Engineer: The target is a host attachment protein, with this sequence: MLSSKTLILITDSKVAKFYSSKGSHVQDLLKSIAAEKWWKMLIQKGRDNFFHKMGVSSHFFDPHHEAKENERRSFSLEIKYTLKNVLKSYPADCIVIFSEPKMLGELRKNLASEFKALIHKEINKDLTHCTLQEISGYLRNV

The starting design is a 64-residue minibinder: SEERIKEAKKILRKILRENGGELTKEELFELYKEKVGPEEMARFIEEGFIQMIPIAILEVMDEN

Computed backbone of the complex, before any changes:
Amino acid sequence: MLSSKTLILITDSKVAKFYSSKGSHVQDLLKSIAAEKWWKMLIQKGRDNFFHKMGVSSHFFDPHHEAKENERRSFSLEIKYTLKNVLKSYPADCIVIFSEPKMLGELRKNLASEFKALIHKEINKDLTHCTLQEISGYLRNV
Amino acid sequence: SEERIKEAKKILRKILRENGGELTKEELFELYKEKVGPEEMARFIEEGFIQMIPIAILEVMDEN
Repeated sequence: MLSSKTLILITDSKVAKFYSSKGSHVQDLLKSIAAEKWWKMLIQKGRDNFFHKMGVSSHFFDPHHEAKENERRSFSLEIKYTLKNVLKSYPADCIVIFSEPKMLGELRKNLASEFKALIHKEINKDLTHCTLQEISGYLRNV
Repeated sequence: SEERIKEAKKILRKILRENGGELTKEELFELYKEKVGPEEMARFIEEGFIQMIPIAILEVMDEN
């Protein structure tokens, strides 16, 4: 039986959603974050025109130069950071994770040592597009 | 490139320490750029490893 104060983490490689839940009854979306290349804007912004002085073109920042593995690793670290912050305002004592398989692998690596005691279950399912009722249905079957 | 990332993390840790651990990832990135200069940043871009700097930043911040 899930705790009366449960945090539901739902993610794929592009988005992560944090829901509050009372037992298997999903209550509210607490936070949603998207994977994005936050650093590209800082390289390209002209505050000091840093890379333009060196003749570096914007073509070096073409998205297909980035490996998907590095994107998942980066996003998993952002998810960990966000989880820490969410738990400050919503101190759940139980976490359930729904994630696509490759993203779940990265999350296990980054969350295991700090959140092992809180993580109740990890389910290989991408529920990022689901309604609250649909997520609650999946929770009743955990 | 592993040795280069290791050196980058040493610099990032120093910057974070000097600022009391109270930096956003964006602030840490800007300070790193200032610290290493344009030549080192250009080398990361030319070698195709520029995305490893954001990863290194997040990893260093996670050490706390």

Where do they meet?

Analyst: Binder helices 2 and 4 gather around the target's Trp38, Trp39, Leu42 and Ile43, while helix 3 meets a target loop carrying Phe50, Phe51 and Phe60. Helix 4 also follows a more polar target helix, from Asn70 to Lys84. All structures and outcomes here are computed, not measured.

Engineer: What does changing the binder's aspartate 62 to proline do?

Analyst: Predicted binding weakens. Aspartate, near the end of helix 4, forms salt bridges with target Lys80 and Lys84, whereas the proline candidate cannot be placed reliably. Proline lacks a backbone amide hydrogen and may distort this last turn.

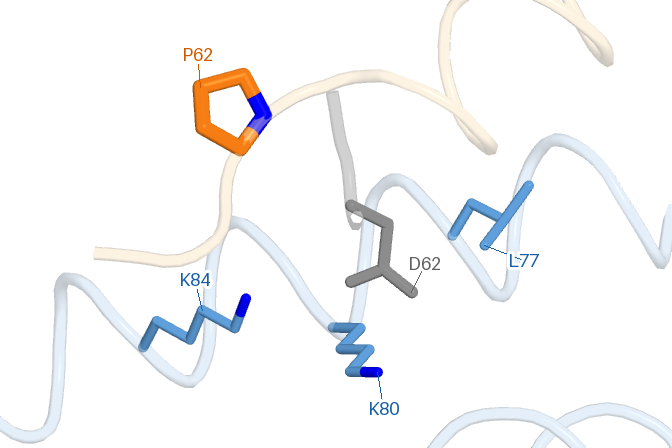
Aspartate 62 to proline, overlaid on the parent's pose near target Leu77, Lys80 and Lys84, with the old side chain gray, the new orange and target residues blue. Only one of the repeated predictions is pictured each time, with dashes for its possible hydrogen bonds; the discussion ignores those that don't recur across predictions.

Engineer: Does isoleucine 57 to alanine help, hurt or do neither?

Analyst: It is predicted to hurt. This helix 4 isoleucine rests against target Trp38, and with alanine the binder's placement becomes uncertain. A methyl group is probably too small to cover the ring.

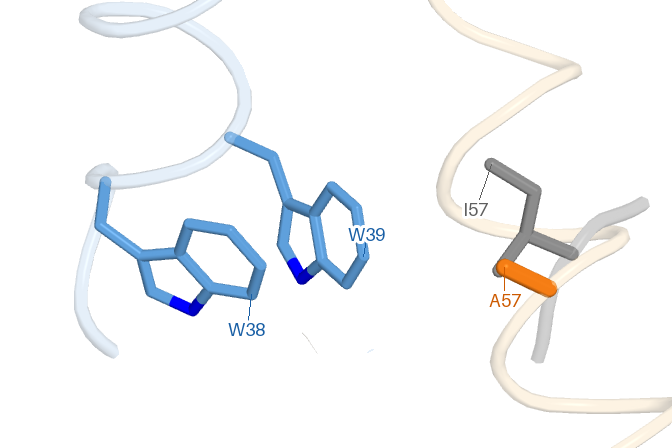
Isoleucine 57 to alanine, beside target Trp38 and Trp39.

Engineer: Is the lysine 33 to methionine candidate worse at binding?

Analyst: No, it is predicted to be far better, and it becomes the parent sequence. The helix 2 lysine hydrogen-bonds to the backbone of target Leu42; methionine instead nestles against target Ile43, Phe50 and Phe51. A flexible, uncharged chain seems to suit that greasy patch. Binder Glu30 also gains a salt bridge to target Lys45.

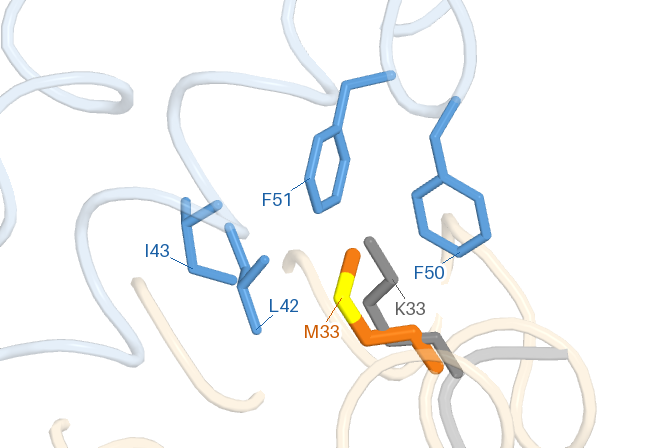
Lysine 33 to methionine, among target Leu42, Ile43, Phe50 and Phe51.

Engineer: Does lysine 25 to arginine compromise binding?

Analyst: Yes, according to the prediction. Both side chains reach target Trp38 from helix 2, but arginine trades a salt bridge with target Glu78 for contact with target Tyr81. Where the charge sits may matter more than simply keeping it.

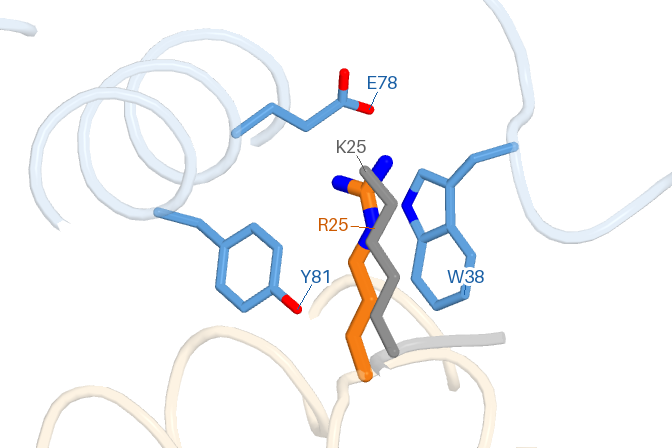
Lysine 25 to arginine, near target Trp38, Glu78 and Tyr81.

Engineer: How does a candidate with glutamate 30 to arginine and isoleucine 45 to threonine bind?

Analyst: Far more weakly than the parent, as modelled, and with no dependable pose. Arginine would put a like charge beside target Lys45, the glutamate's partner. Threonine would bring a hydroxyl to where the helix 3 isoleucine touches target Ile43, Phe51 and Phe60. Either or both could be responsible.

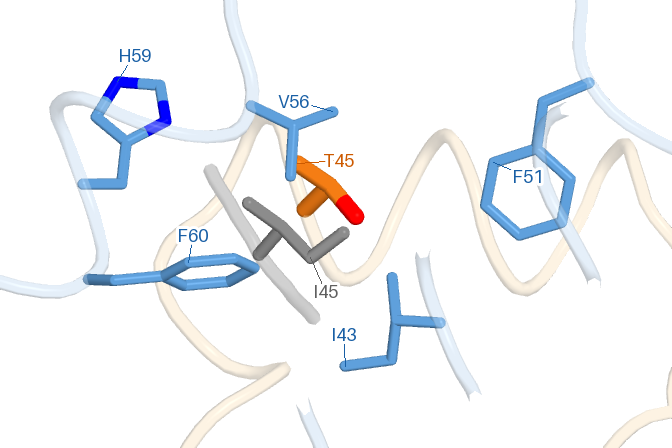
Isoleucine 45 to threonine, near target Ile43, Phe51, Val56 and Phe60.

Engineer: True or false: methionine 61 to leucine would outperform the parent.

Analyst: False, the two are predicted to tie. Neither side chain keeps a steady hold on the target from this helix 4 position, which may explain the tolerance.

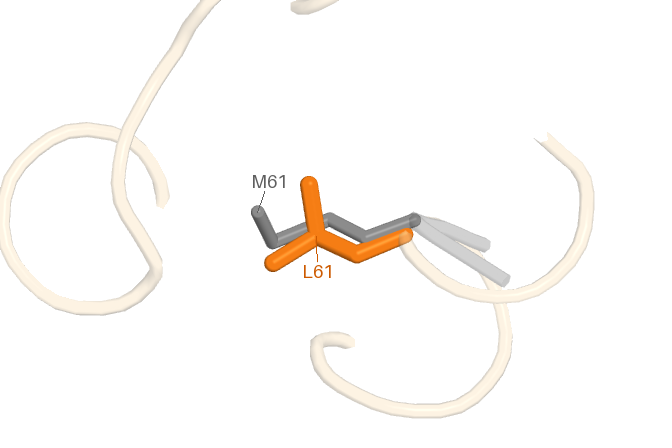
Methionine 61 to leucine, with no target residue near enough to show.

Engineer: What follows from glutamate 46 to arginine together with proline 54 to alanine?

Analyst: Predicted binding strengthens, and both changes are carried forward. In helix 3, arginine just grazes target Met54, where glutamate has no lasting contact. Alanine sits against target Trp38 and Trp39 as proline does, and may make helix 4 more regular. Neither change is tested alone, so the credit cannot be assigned.

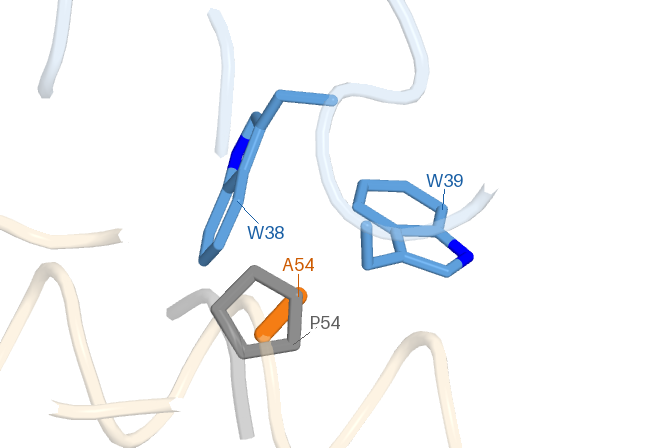
Proline 54 to alanine, against target Trp38 and Trp39.

Engineer: How would you rate glutamate 26 to alanine plus glutamate 59 to tyrosine?

Analyst: The pair hurts predicted binding badly, leaving the pose uncertain. In the parent, Glu26 on helix 2 touches target Leu42, while Glu59 on helix 4 pairs with target Arg73 and touches target Leu77. Lost packing, lost charge or tyrosine's bulk could each contribute.

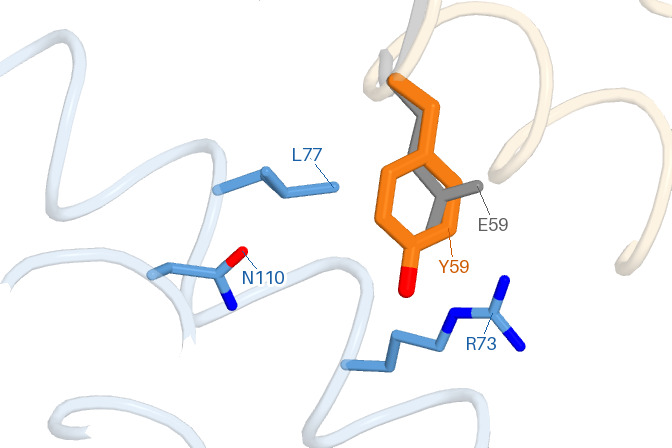
Glutamate 59 to tyrosine, overlaid on the parent's pose near target Arg73, Leu77 and Asn110.

Engineer: Is glutamine 51 to methionine worse than the parent?

Analyst: Yes, it is computed to be worse. This helix 4 position keeps target Trp39 and Asn70 and adds Glu66 and Glu71. Elsewhere, however, binder Lys25 loses its salt bridge, and binder Met33 and Ala42 leave target Phe51. Those losses may outweigh the gains.

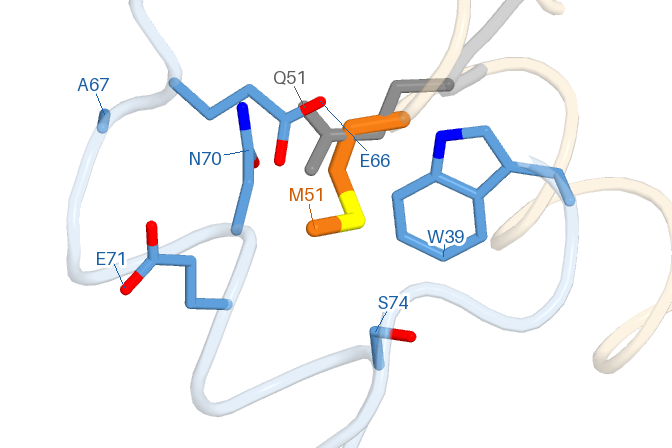
Glutamine 51 to methionine, near target Trp39, Glu66, Asn70 and Glu71.

Engineer: Does alanine 54 to arginine compromise binding?

Analyst: Yes, the predicted loss is large. Alanine fits against target Trp38 and Trp39. Arginine leaves the first of these and pairs with target Glu78, while binder Lys25 loses that partner and binder Phe29 loses target Trp38. The long side chain appears to disrupt its neighbours.

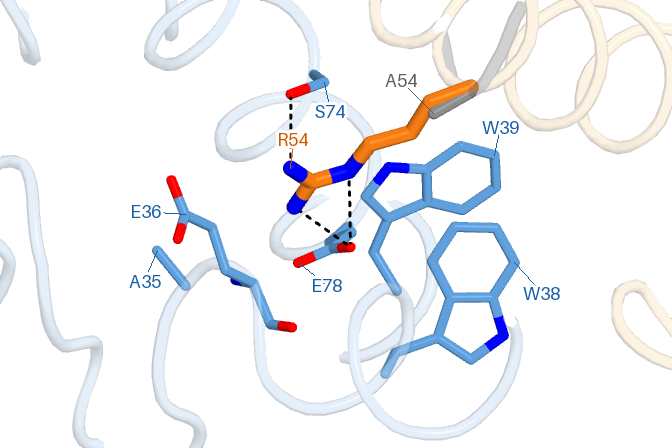
Alanine 54 to arginine, near target Glu36, Trp38, Trp39, Ser74 and Glu78.

Engineer: Describe binding with lysine 25 to phenylalanine and alanine 54 to glycine.

Analyst: It is expected to be far weaker, and no trustworthy pose emerges. Phenylalanine cannot replace lysine's salt bridge to target Glu78. Glycine removes the methyl facing the target's tryptophan pair and may loosen the helix. Their effects cannot be separated here.

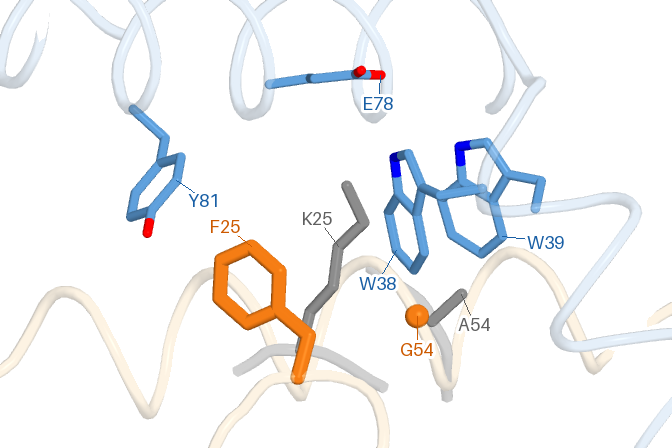
Lysine 25 to phenylalanine and alanine 54 to glycine, near target Trp38, Trp39, Glu78 and Tyr81.

Engineer: True or false: isoleucine 45 to valine would beat the parent.

Analyst: False, it is predicted to underperform. Valine keeps target Phe51 and Phe60 and picks up Phe61, but no longer reaches target Ile43 or Val56. Isoleucine's extra carbon probably helps fill this hydrophobic pocket.

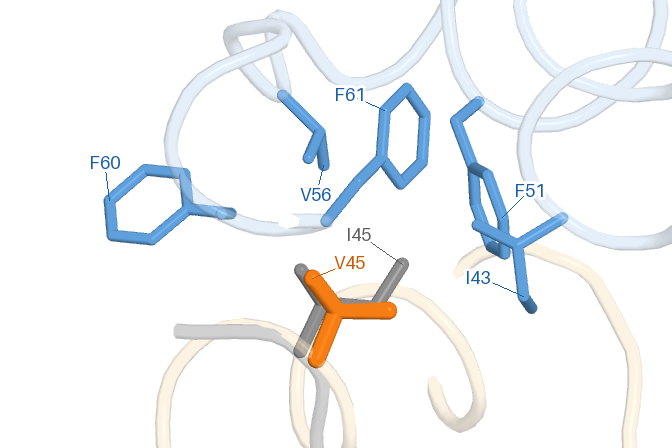
Isoleucine 45 to valine, among target Ile43, Phe51, Val56, Phe60 and Phe61.

Engineer: What is the consequence of returning methionine 33 to lysine?

Analyst: Modelled binding becomes much weaker. Lysine regains its hydrogen bond to target Leu42 and still touches target Phe50, but gives up Phe51, and binder Glu30 loses its salt bridge. This again suggests the patch prefers a nonpolar partner.

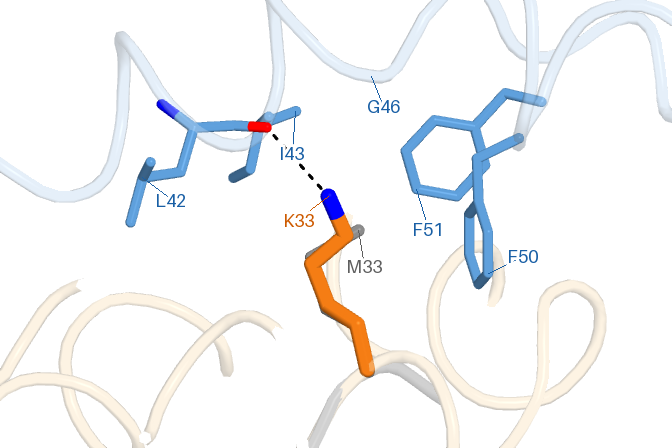
Methionine 33 to lysine, near target Leu42, Ile43, Phe50 and Phe51.

Engineer: Is aspartate 62 to asparagine helpful, harmful or neutral?

Analyst: Helpful in the prediction, and it joins the parent sequence. The salt bridges to target Lys80 and Lys84 give way to backbone hydrogen bonds with target Leu77, Tyr81 and Lys84. Binder Met61 now meets target Tyr81, and binder Leu58 meets target Trp38. Unlike aspartate, the amide can donate hydrogen bonds, which may seat the helix end more closely.

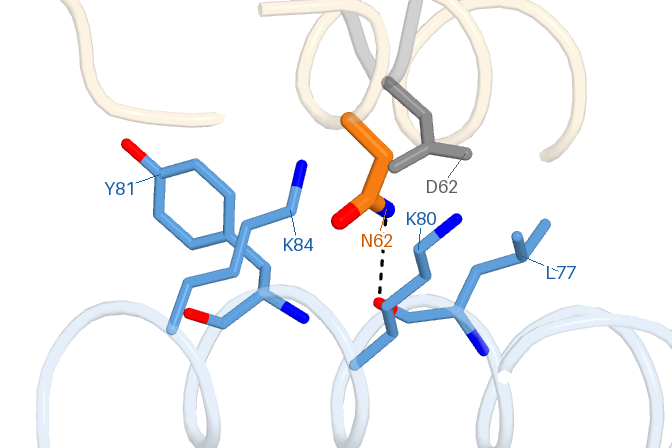
Aspartate 62 to asparagine, beside target Leu77, Lys80, Tyr81 and Lys84.

Engineer: Is a candidate with lysine 14 to glutamate and glutamine 51 to methionine worse?

Analyst: No, its predicted binding is about equivalent. Position 14, in helix 1, has no stable contact either way. Methionine adds target Glu71 to glutamine's contacts, while binder Ala42 slips off target Phe51 and Met54. Neither change is kept.

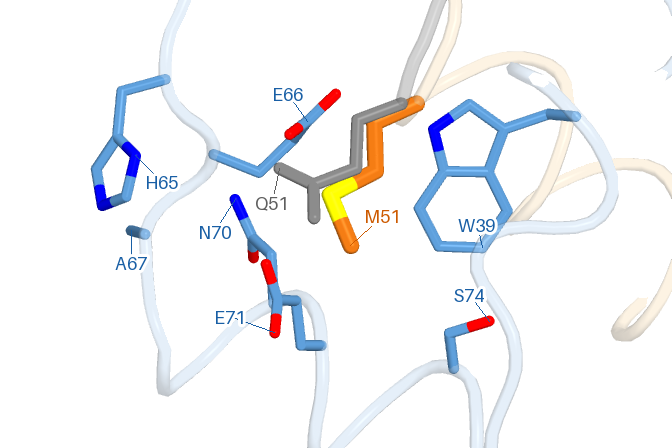
Glutamine 51 to methionine, beside target Trp39, Glu66, Asn70 and Glu71.

Engineer: Does isoleucine 57 to valine set binding back?

Analyst: No, it roughly matches the parent in the prediction. Both residues lean on target Trp38. Given the alanine result, a branched hydrophobic side chain seems useful here, with valine large enough.

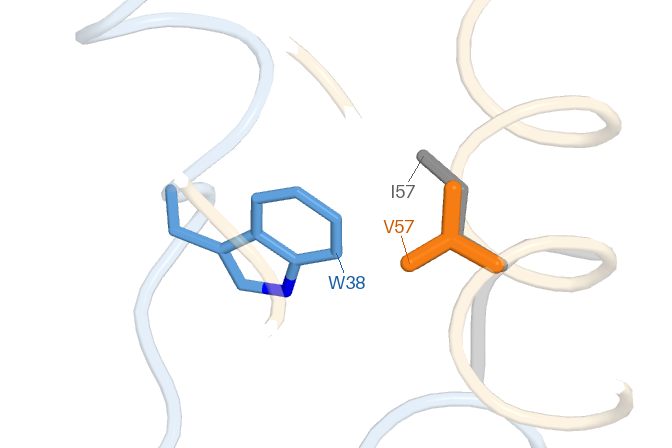
Isoleucine 57 to valine, against target Trp38.

Engineer: How does glutamine 51 to methionine alone compare with the present parent?

Analyst: It is expected to bind about as well. Methionine again adds target Glu71, while helix 3 sheds some contact with target Met54 and Phe60. Binder Lys25 keeps its salt bridge this time, so the earlier penalty may depend on the surrounding sequence.

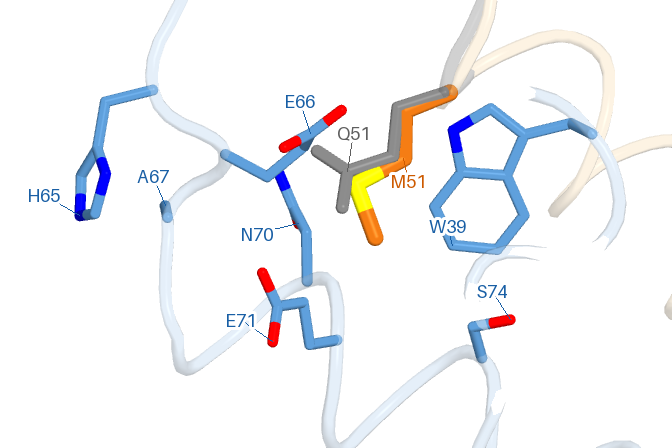
Glutamine 51 to methionine, with target Trp39, His65, Glu66, Asn70 and Glu71.

Engineer: True or false: isoleucine 50 to valine would improve on the parent.

Analyst: False, the computed result is close to a tie. Both touch target Trp39 from helix 4, so the extra carbon seems dispensable.

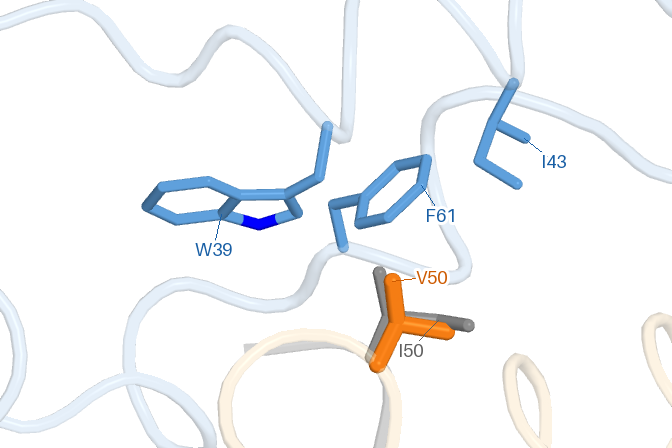
Isoleucine 50 to valine, near target Trp39, Ile43 and Phe61.

Engineer: What effect does isoleucine 5 to valine have?

Analyst: Predicted binding is essentially unchanged. This conservative change lies in helix 1, and neither residue consistently touches the target.

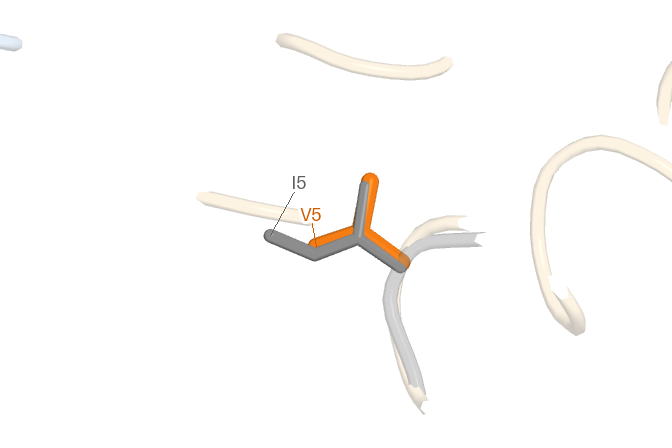
Isoleucine 5 to valine, with no target residue close enough to draw.

Engineer: Which design is best overall?

Analyst: The one combining lysine 33 to methionine, glutamate 46 to arginine, proline 54 to alanine and aspartate 62 to asparagine. It is predicted to bind far better than the start, with a confidently modelled interface.

Its sequence is: SEERIKEAKKILRKILRENGGELTKEELFELYMEKVGPEEMARFIREGFIQMIAIAILEVMNEN

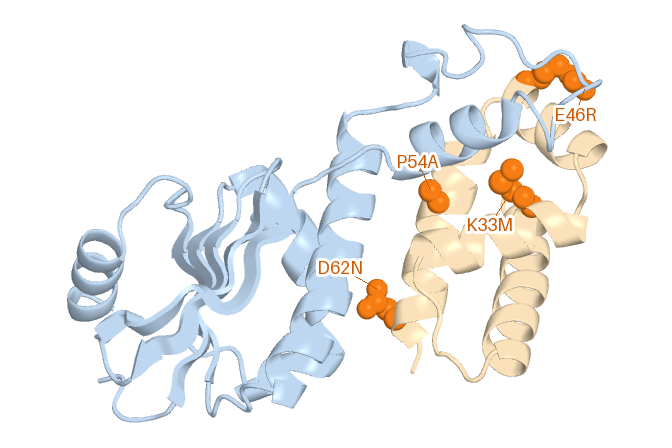
The final complex, with the target pale blue, the binder pale orange and side chains that differ from the start as orange spheres.

Engineer: What does this target want from a binder?

Analyst: The predictions favor hydrophobic coverage of two aromatic patches. At the target's phenylalanine-rich loop, that means methionine at binder position 33 and isoleucine at 45, where even valine falls short. Around target Trp38 and Trp39, binder Phe29 and Leu58 supply packing, positions 50 and 57 accept isoleucine or valine, and a small alanine suits 54, though its gain comes paired with binder Arg46.

Around that core, the favored design keeps binder Lys25, Glu30 and Glu59 paired with target Glu78, Lys45 and Arg73, respectively. At binder position 62, a neutral amide bonding to the target's backbone is preferred over salt bridges.

The predictions argue against lysine at binder position 33, arginine at 25 or 54, alanine at 57 and proline at 62. Extra contacts alone are a poor guide: methionine at 51 touches more of the target without ever improving predicted binding.